An arginine stands out at this site on the HEPN domain-containing protein from Thermococcus: it offers a binder both a positive charge to pair with and a long side chain to lean against.

The target sequence is: MEAELVEKVLAYIRRGDYYLEERRFDMAYNAYMDALYTIGAYLVYLDTGLLMSAREMVGILKSRHPEVYGVVSRYAGIASFDEESVGSLGEEIKRLRDSLLSRKGER

The starting design, an 85-residue minibinder, is: SEKEEVKKELEKLKEVLLKIAKGLSEEEQAEVEDKIEILEDVVEVLVEAGKYKKVIKKIKKAIKKLEENPEDFDIAKAIKEVYIQ

Here is the predicted structure of the unmutated complex.
Amino acid sequence: MEAELVEKVLAYIRRGDYYLEERRFDMAYNAYMDALYTIGAYLVYLDTGLLMSAREMVGILKSRHPEVYGVVSRYAGIASFDEESVGSLGEEIKRLRDSLLSRKGER
Amino acid sequence: SEKEEVKKELEKLKEVLLKIAKGLSEEEQAEVEDKIEILEDVVEVLVEAGKYKKVIKKIKKAIKKLEENPEDFDIAKAIKEVYIQ
Repeated sequence: MEAELVEKVLAYIRRGDYYLEERRFDMAYNAYMDALYTIGAYLVYLDTGLLMSAREMVGILKSRHPEVYGVVSRYAGIASFDEESVGSLGEEIKRLRDSLLSRKGER
Repeated sequence: SEKEEVKKELEKLKEVLLKIAKGLSEEEQAEVEDKIEILEDVVEVLVEAGKYKKVIKKIKKAIKKLEENPEDFDIAKAIKEVYIQ
């Protein structure tokens, strides 16, 4: 389960990067948001052992992973998809990915 | 009220879990305490979804199982049992 979620995160980020390079910002946004929710699901799964609904998961993120919740809050409601906003989302998600991967053996 | 009954039953479950945890190492006790906080958060999201009766029933069931068989103590399993219908 954990390895599958990590692989999905990496795959969604690669898809987001591809669409961003192609300047397909709506598609890149969707891929990056899929990655973000998968990061959230992974962290909540580590906390609870549960694969919760998106709404329930966000409730746990708010209390236990405020950095991730903050990215969800900032980007879930954006109204337009341009290079600057979607690129910023991608950078936030990659920062979260790196933090997630470093937990396995760094420090 | 149903909200007050959830709180009451959750406190009972926490007491049972902490009592069992006292027989564990300090590291294991710290893990149980963290998992109890997670359990509280799980209960809260279920209550916010309006699932009061189901949550109360599941907490009561978890308490009964732990009191009857404390050697089967598994905090992760307790969290799952409270969440799963």

All structures and binding outcomes here are computational estimates, and none has been measured.

That arginine is the target's Arg64, which forms salt bridges with Asp34 and Glu37 on binder helix 2. Binder helix 4 meets a target loop containing Leu50 and Met52. Each trial is compared with the parent sequence, meaning the best design so far.

Trial 1 is D41Y, replacing a helix 2 aspartate that hydrogen-bonds to the target's Ser63. The result is a large loss in predicted affinity. No reliable binding pose emerges, so the cause is uncertain, but an aromatic ring may be too bulky where a short polar group sat.

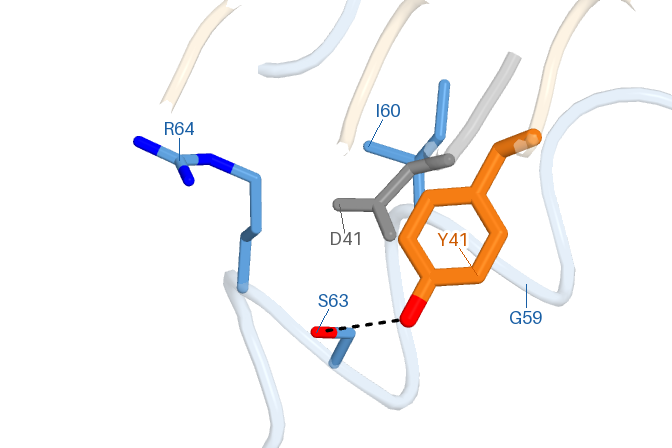
D41Y beside target Gly59, Ile60, Ser63 and Arg64, with the old side chain gray, the new one orange and target residues blue. These views use one predicted model apiece and draw its polar contacts as dashes; the text follows the consensus of the predictions, so the two can differ.

Trial 2, I38D/V45N, changes helix 2 at Ile38, which rests against target Asp47, Thr48 and Arg64, and at Val45, which covers target Glu56, Gly59 and Ile60. The variant is predicted to bind far less strongly, and it cannot be placed convincingly on the target. Losing nonpolar packing is a plausible cause, though neither mutation can be blamed alone.

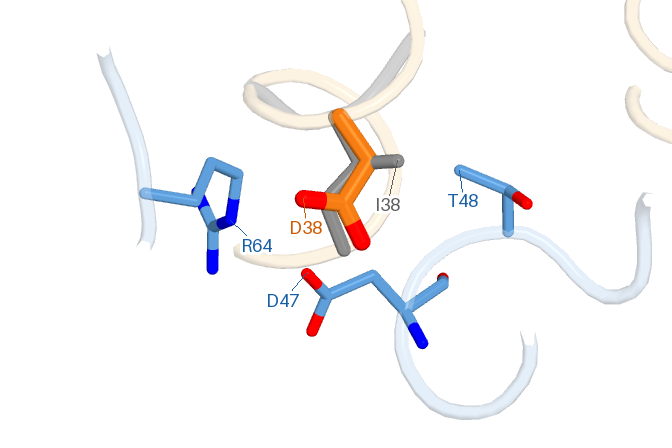
I38D overlaid on the parent's pose, with target Asp47, Thr48 and Arg64.

Trial 3, I38K/D41H, replaces the same packing isoleucine along with the aspartate that bonds to target Ser63. Binding is expected to deteriorate sharply, and the complex has no dependable geometry. A lysine could be repelled by target Arg64, and histidine may substitute poorly for aspartate, but these effects cannot be separated.

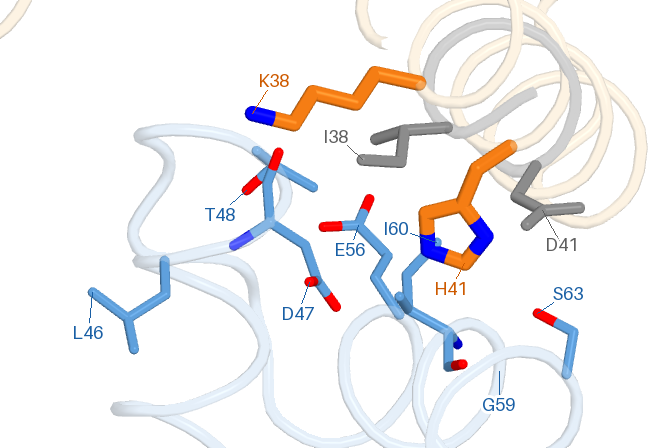
I38K/D41H overlaid on the parent's pose, with target residues including Asp47, Thr48, Ile60 and Ser63.

Trial 4, D41E, lengthens the binder's partner for target Ser63 by one methylene. Predicted affinity goes down. Glu41 keeps the hydrogen bond and touches target Arg64, and binder Lys80 reaches target Gly49. However, binder Val45 loses target Gly59 and Ile60, and binder Lys51 loses its salt bridge to target Glu56. The extra length seems to keep the local bond at the expense of contacts farther along.

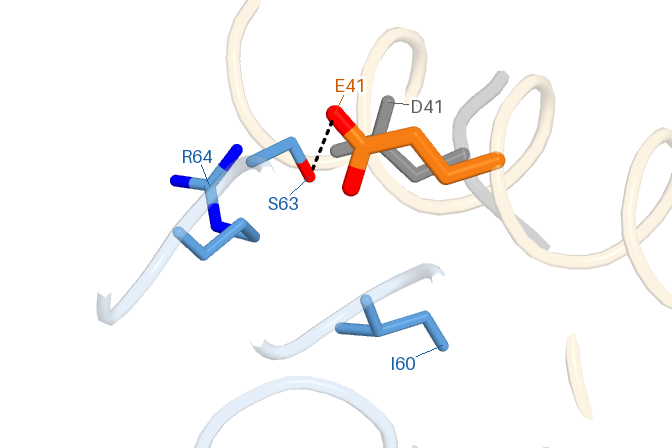
D41E with target Ile60, Ser63 and Arg64.

Trial 5 is D41L/Y83E. Besides the aspartate facing target Ser63, it replaces Tyr83 on helix 4, which lies against target Leu50, Met52 and Glu56 and hydrogen-bonds to that glutamate. The computed loss of affinity is large, with no trustworthy pose. Leucine's side chain cannot hydrogen-bond, and Glu83 would bring like charges together, so either could be responsible.

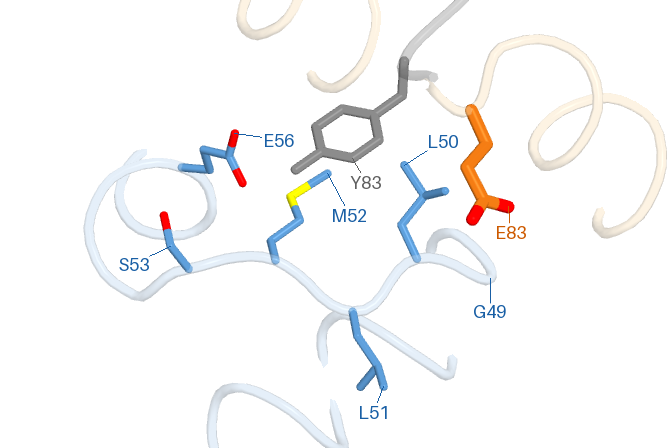
Y83E with the target loop from Gly49 to Ser53, and Glu56.

Trial 6, K80L, changes a helix 4 lysine that leans on target Leu50. This variant is predicted to bind much less strongly, and its placement is unresolved. Leucine against leucine sounds reasonable, but lysine may suit this spot because its flexible stem can pack while its charged tip stays in water.

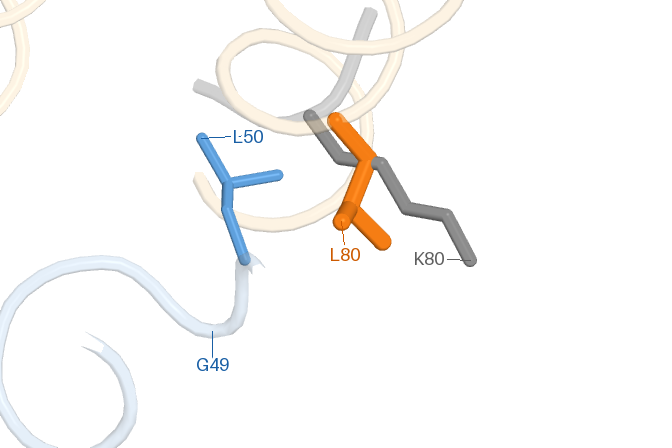
K80L overlaid on the parent's pose, with target Gly49 and Leu50.

Trial 7, E81D, shortens a helix 4 residue with no lasting target contact. Modelled binding stays about the same, and the mutation is not kept. Asp81 also stays off the interface and preserves the charge, which likely explains the indifference.

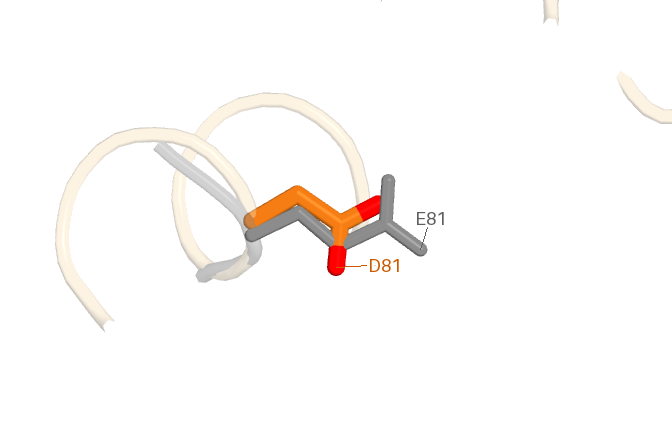
E81D, with no target residue near enough to draw.

Trial 8, K35Y, replaces the helix 2 lysine that hydrogen-bonds to the backbone of target Asp47. Predicted affinity drops steeply, and no credible complex results. Tyrosine can donate a hydrogen bond, but its rigid ring presumably cannot deliver the donor to the same place.

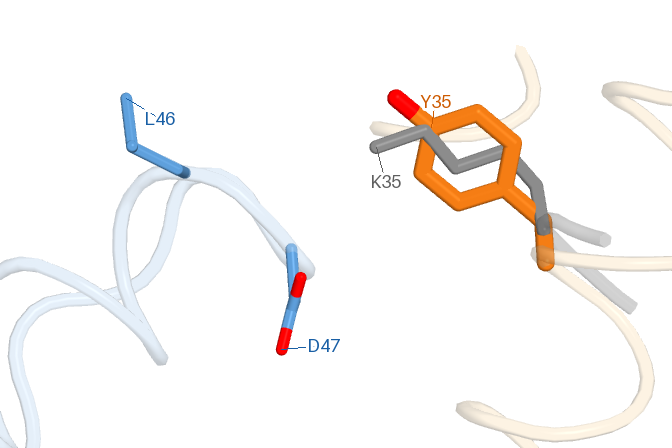
K35Y with target Leu46 and Asp47.

Trial 9, K35L, puts an aliphatic side chain in place of that same donor to the target backbone. A large affinity loss is predicted, again without a settled pose. Since leucine fares poorly too, the missing amino group looks like a better explanation than ring bulk alone.

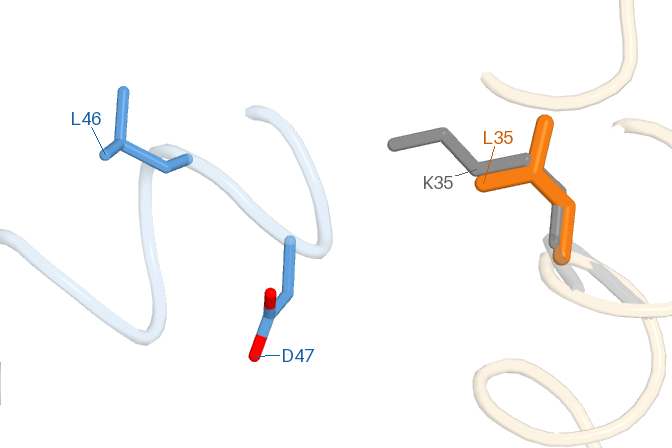
K35L with target Leu46 and Asp47.

Trial 10, D41R, reverses the charge of the residue bonded to target Ser63. The variant is expected to bind less strongly. Arg41 lies against target Arg64 and the hydrogen bond is gone, which appears a poor trade, especially with positive charges side by side.

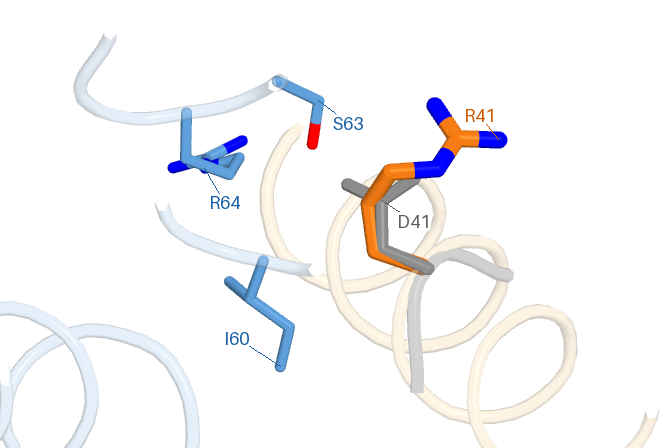
D41R with target Ile60, Ser63 and Arg64.

Trial 11, L17T/Y83H, changes Leu17 on helix 1, which has no regular target contact, and the tyrosine spanning target Leu50, Met52 and Glu56. Binding is predicted to deteriorate. His83 retains Leu50 and the hydrogen bond but no longer packs against Met52 or Glu56, while binder Lys80 picks up target Gly49. The smaller ring may cover too little surface, although Thr17 could also unsettle the binder's fold.

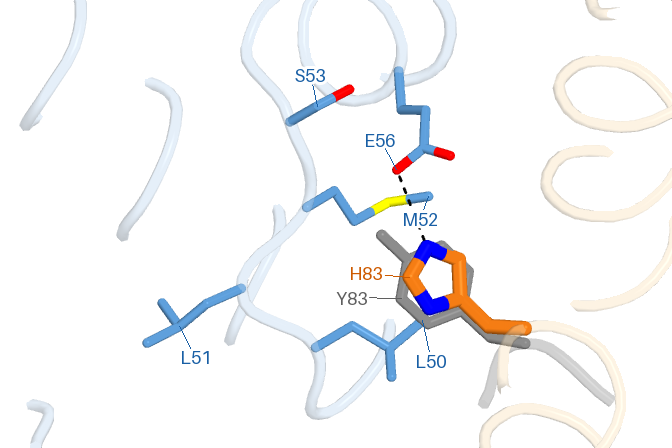
Y83H with target Leu50, Leu51, Met52, Ser53 and Glu56.

Trial 12, D41V, swaps the hydrogen-bonding partner of target Ser63 for a small, branched hydrophobe. Computed affinity is far down. Val41 touches target Ile60, Ser63 and Arg64, but the hydrogen bond disappears and binder Ile38 loses target Thr48. Nonpolar contact apparently cannot stand in for polar chemistry here.

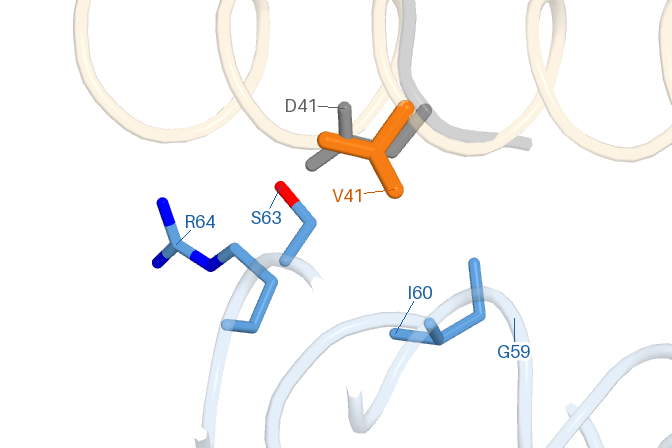
D41V with target Gly59, Ile60, Ser63 and Arg64.

Trial 13, A76F, enlarges a helix 4 alanine that makes no consistent contact with the target. It gives a gain in predicted affinity and becomes the parent sequence. Phe76 settles against target Thr48 and Gly49, and binder Lys35 adds a hydrogen bond to the backbone of target Leu46, although binder Ile38 lets go of Thr48. The ring probably covers surface that alanine could not reach, helped by glycine having no side chain in the way.

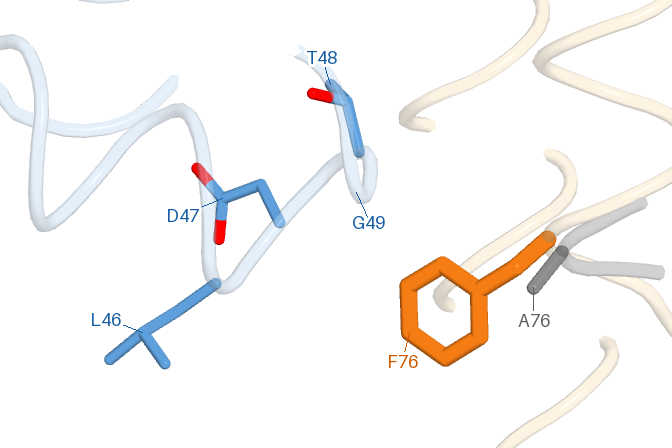
A76F with target Leu46, Asp47, Thr48 and Gly49.

Trial 14, K35N/Q85W, changes the lysine now bonded to the backbone of target Leu46 and Asp47, plus the binder's terminal glutamine, which has no stable target contact. The variant is expected to bind far less strongly, and no pose can be trusted. Asparagine may be too short to reach, consistent with the other Lys35 replacements, but Trp85 could contribute.

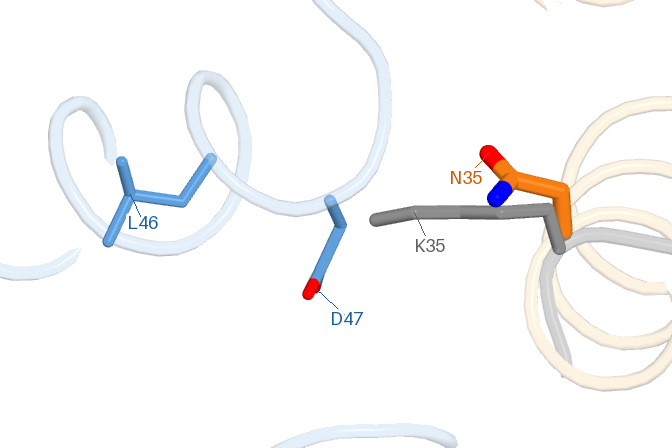
K35N overlaid on the parent's pose, with target Leu46 and Asp47.

Trial 15, I38V/N69H, trims the isoleucine now touching target Asp47 and Arg64 and changes a binder loop residue outside the interface. Binding is predicted to improve, and both mutations join A76F in the parent sequence. Val38 keeps those contacts and regains target Thr48, while His69 makes no persistent contact. A better fit for the smaller hydrophobe is plausible, but neither mutation is tested alone.

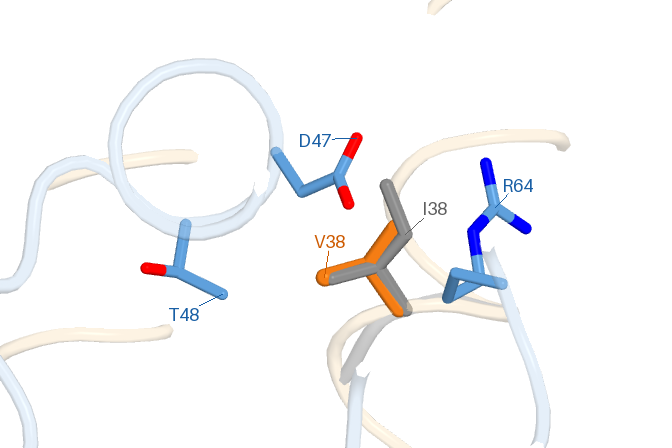
I38V with target Asp47, Thr48 and Arg64.

Trial 16, D34E, lengthens a helix 2 aspartate that forms a salt bridge with target Arg64. Predicted affinity is essentially flat, so the parent sequence stays. Glu34 only grazes the arginine, but binder Asp41 gains a salt bridge to it, which may compensate.

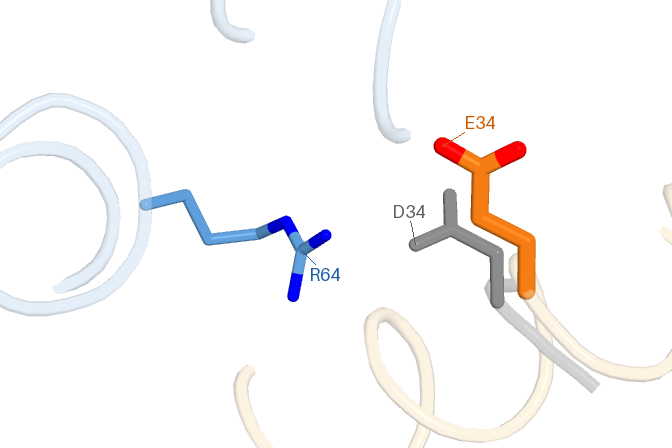
D34E with target Arg64.

The best design overall is I38V/N69H/A76F, predicted to bind far better than the start and with a confidently modelled interface.

Its sequence is: SEKEEVKKELEKLKEVLLKIAKGLSEEEQAEVEDKIEVLEDVVEVLVEAGKYKKVIKKIKKAIKKLEEHPEDFDIFKAIKEVYIQ

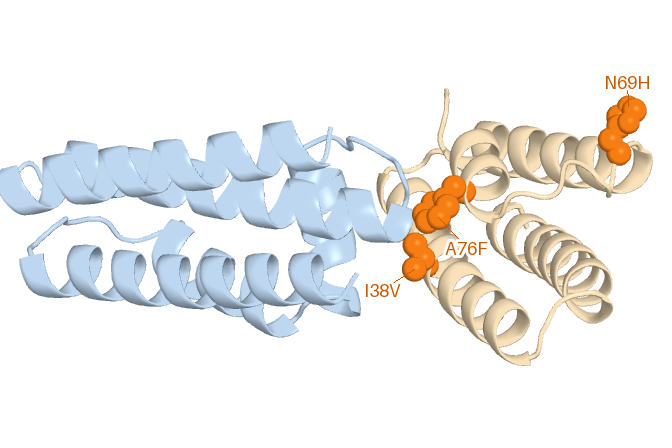
The final complex, with the target pale blue, the binder pale orange and side chains that differ from the start as orange spheres.

For this target, the predictions favor a helix 2 that mixes well-placed polar groups with compact hydrophobes. That means Lys35 reaching the backbone of target Leu46 and Asp47, Asp41 bonding to target Ser63, and acids at 34 and 37 near target Arg64, with either aspartate or glutamate tolerated at 34. Valines at 38 and 45 supply the packing in the best design, and the binder's loop residue Lys51 pairs with target Glu56. On helix 4, the predictions favor Phe76 over target Thr48 and Gly49, Lys80 against target Leu50, and Tyr83 across target Leu50, Met52 and Glu56.

They disfavor every replacement tried for Lys35 or Asp41, even the conservative D41E, as well as leucine at 80. Charged or polar residues at 38 and 45 and smaller ones at 83 also look risky, though that evidence comes only from paired mutations. Added hydrophobic surface is predicted to help at 76, where it creates a contact, and to hurt where it replaces an existing hydrogen bond.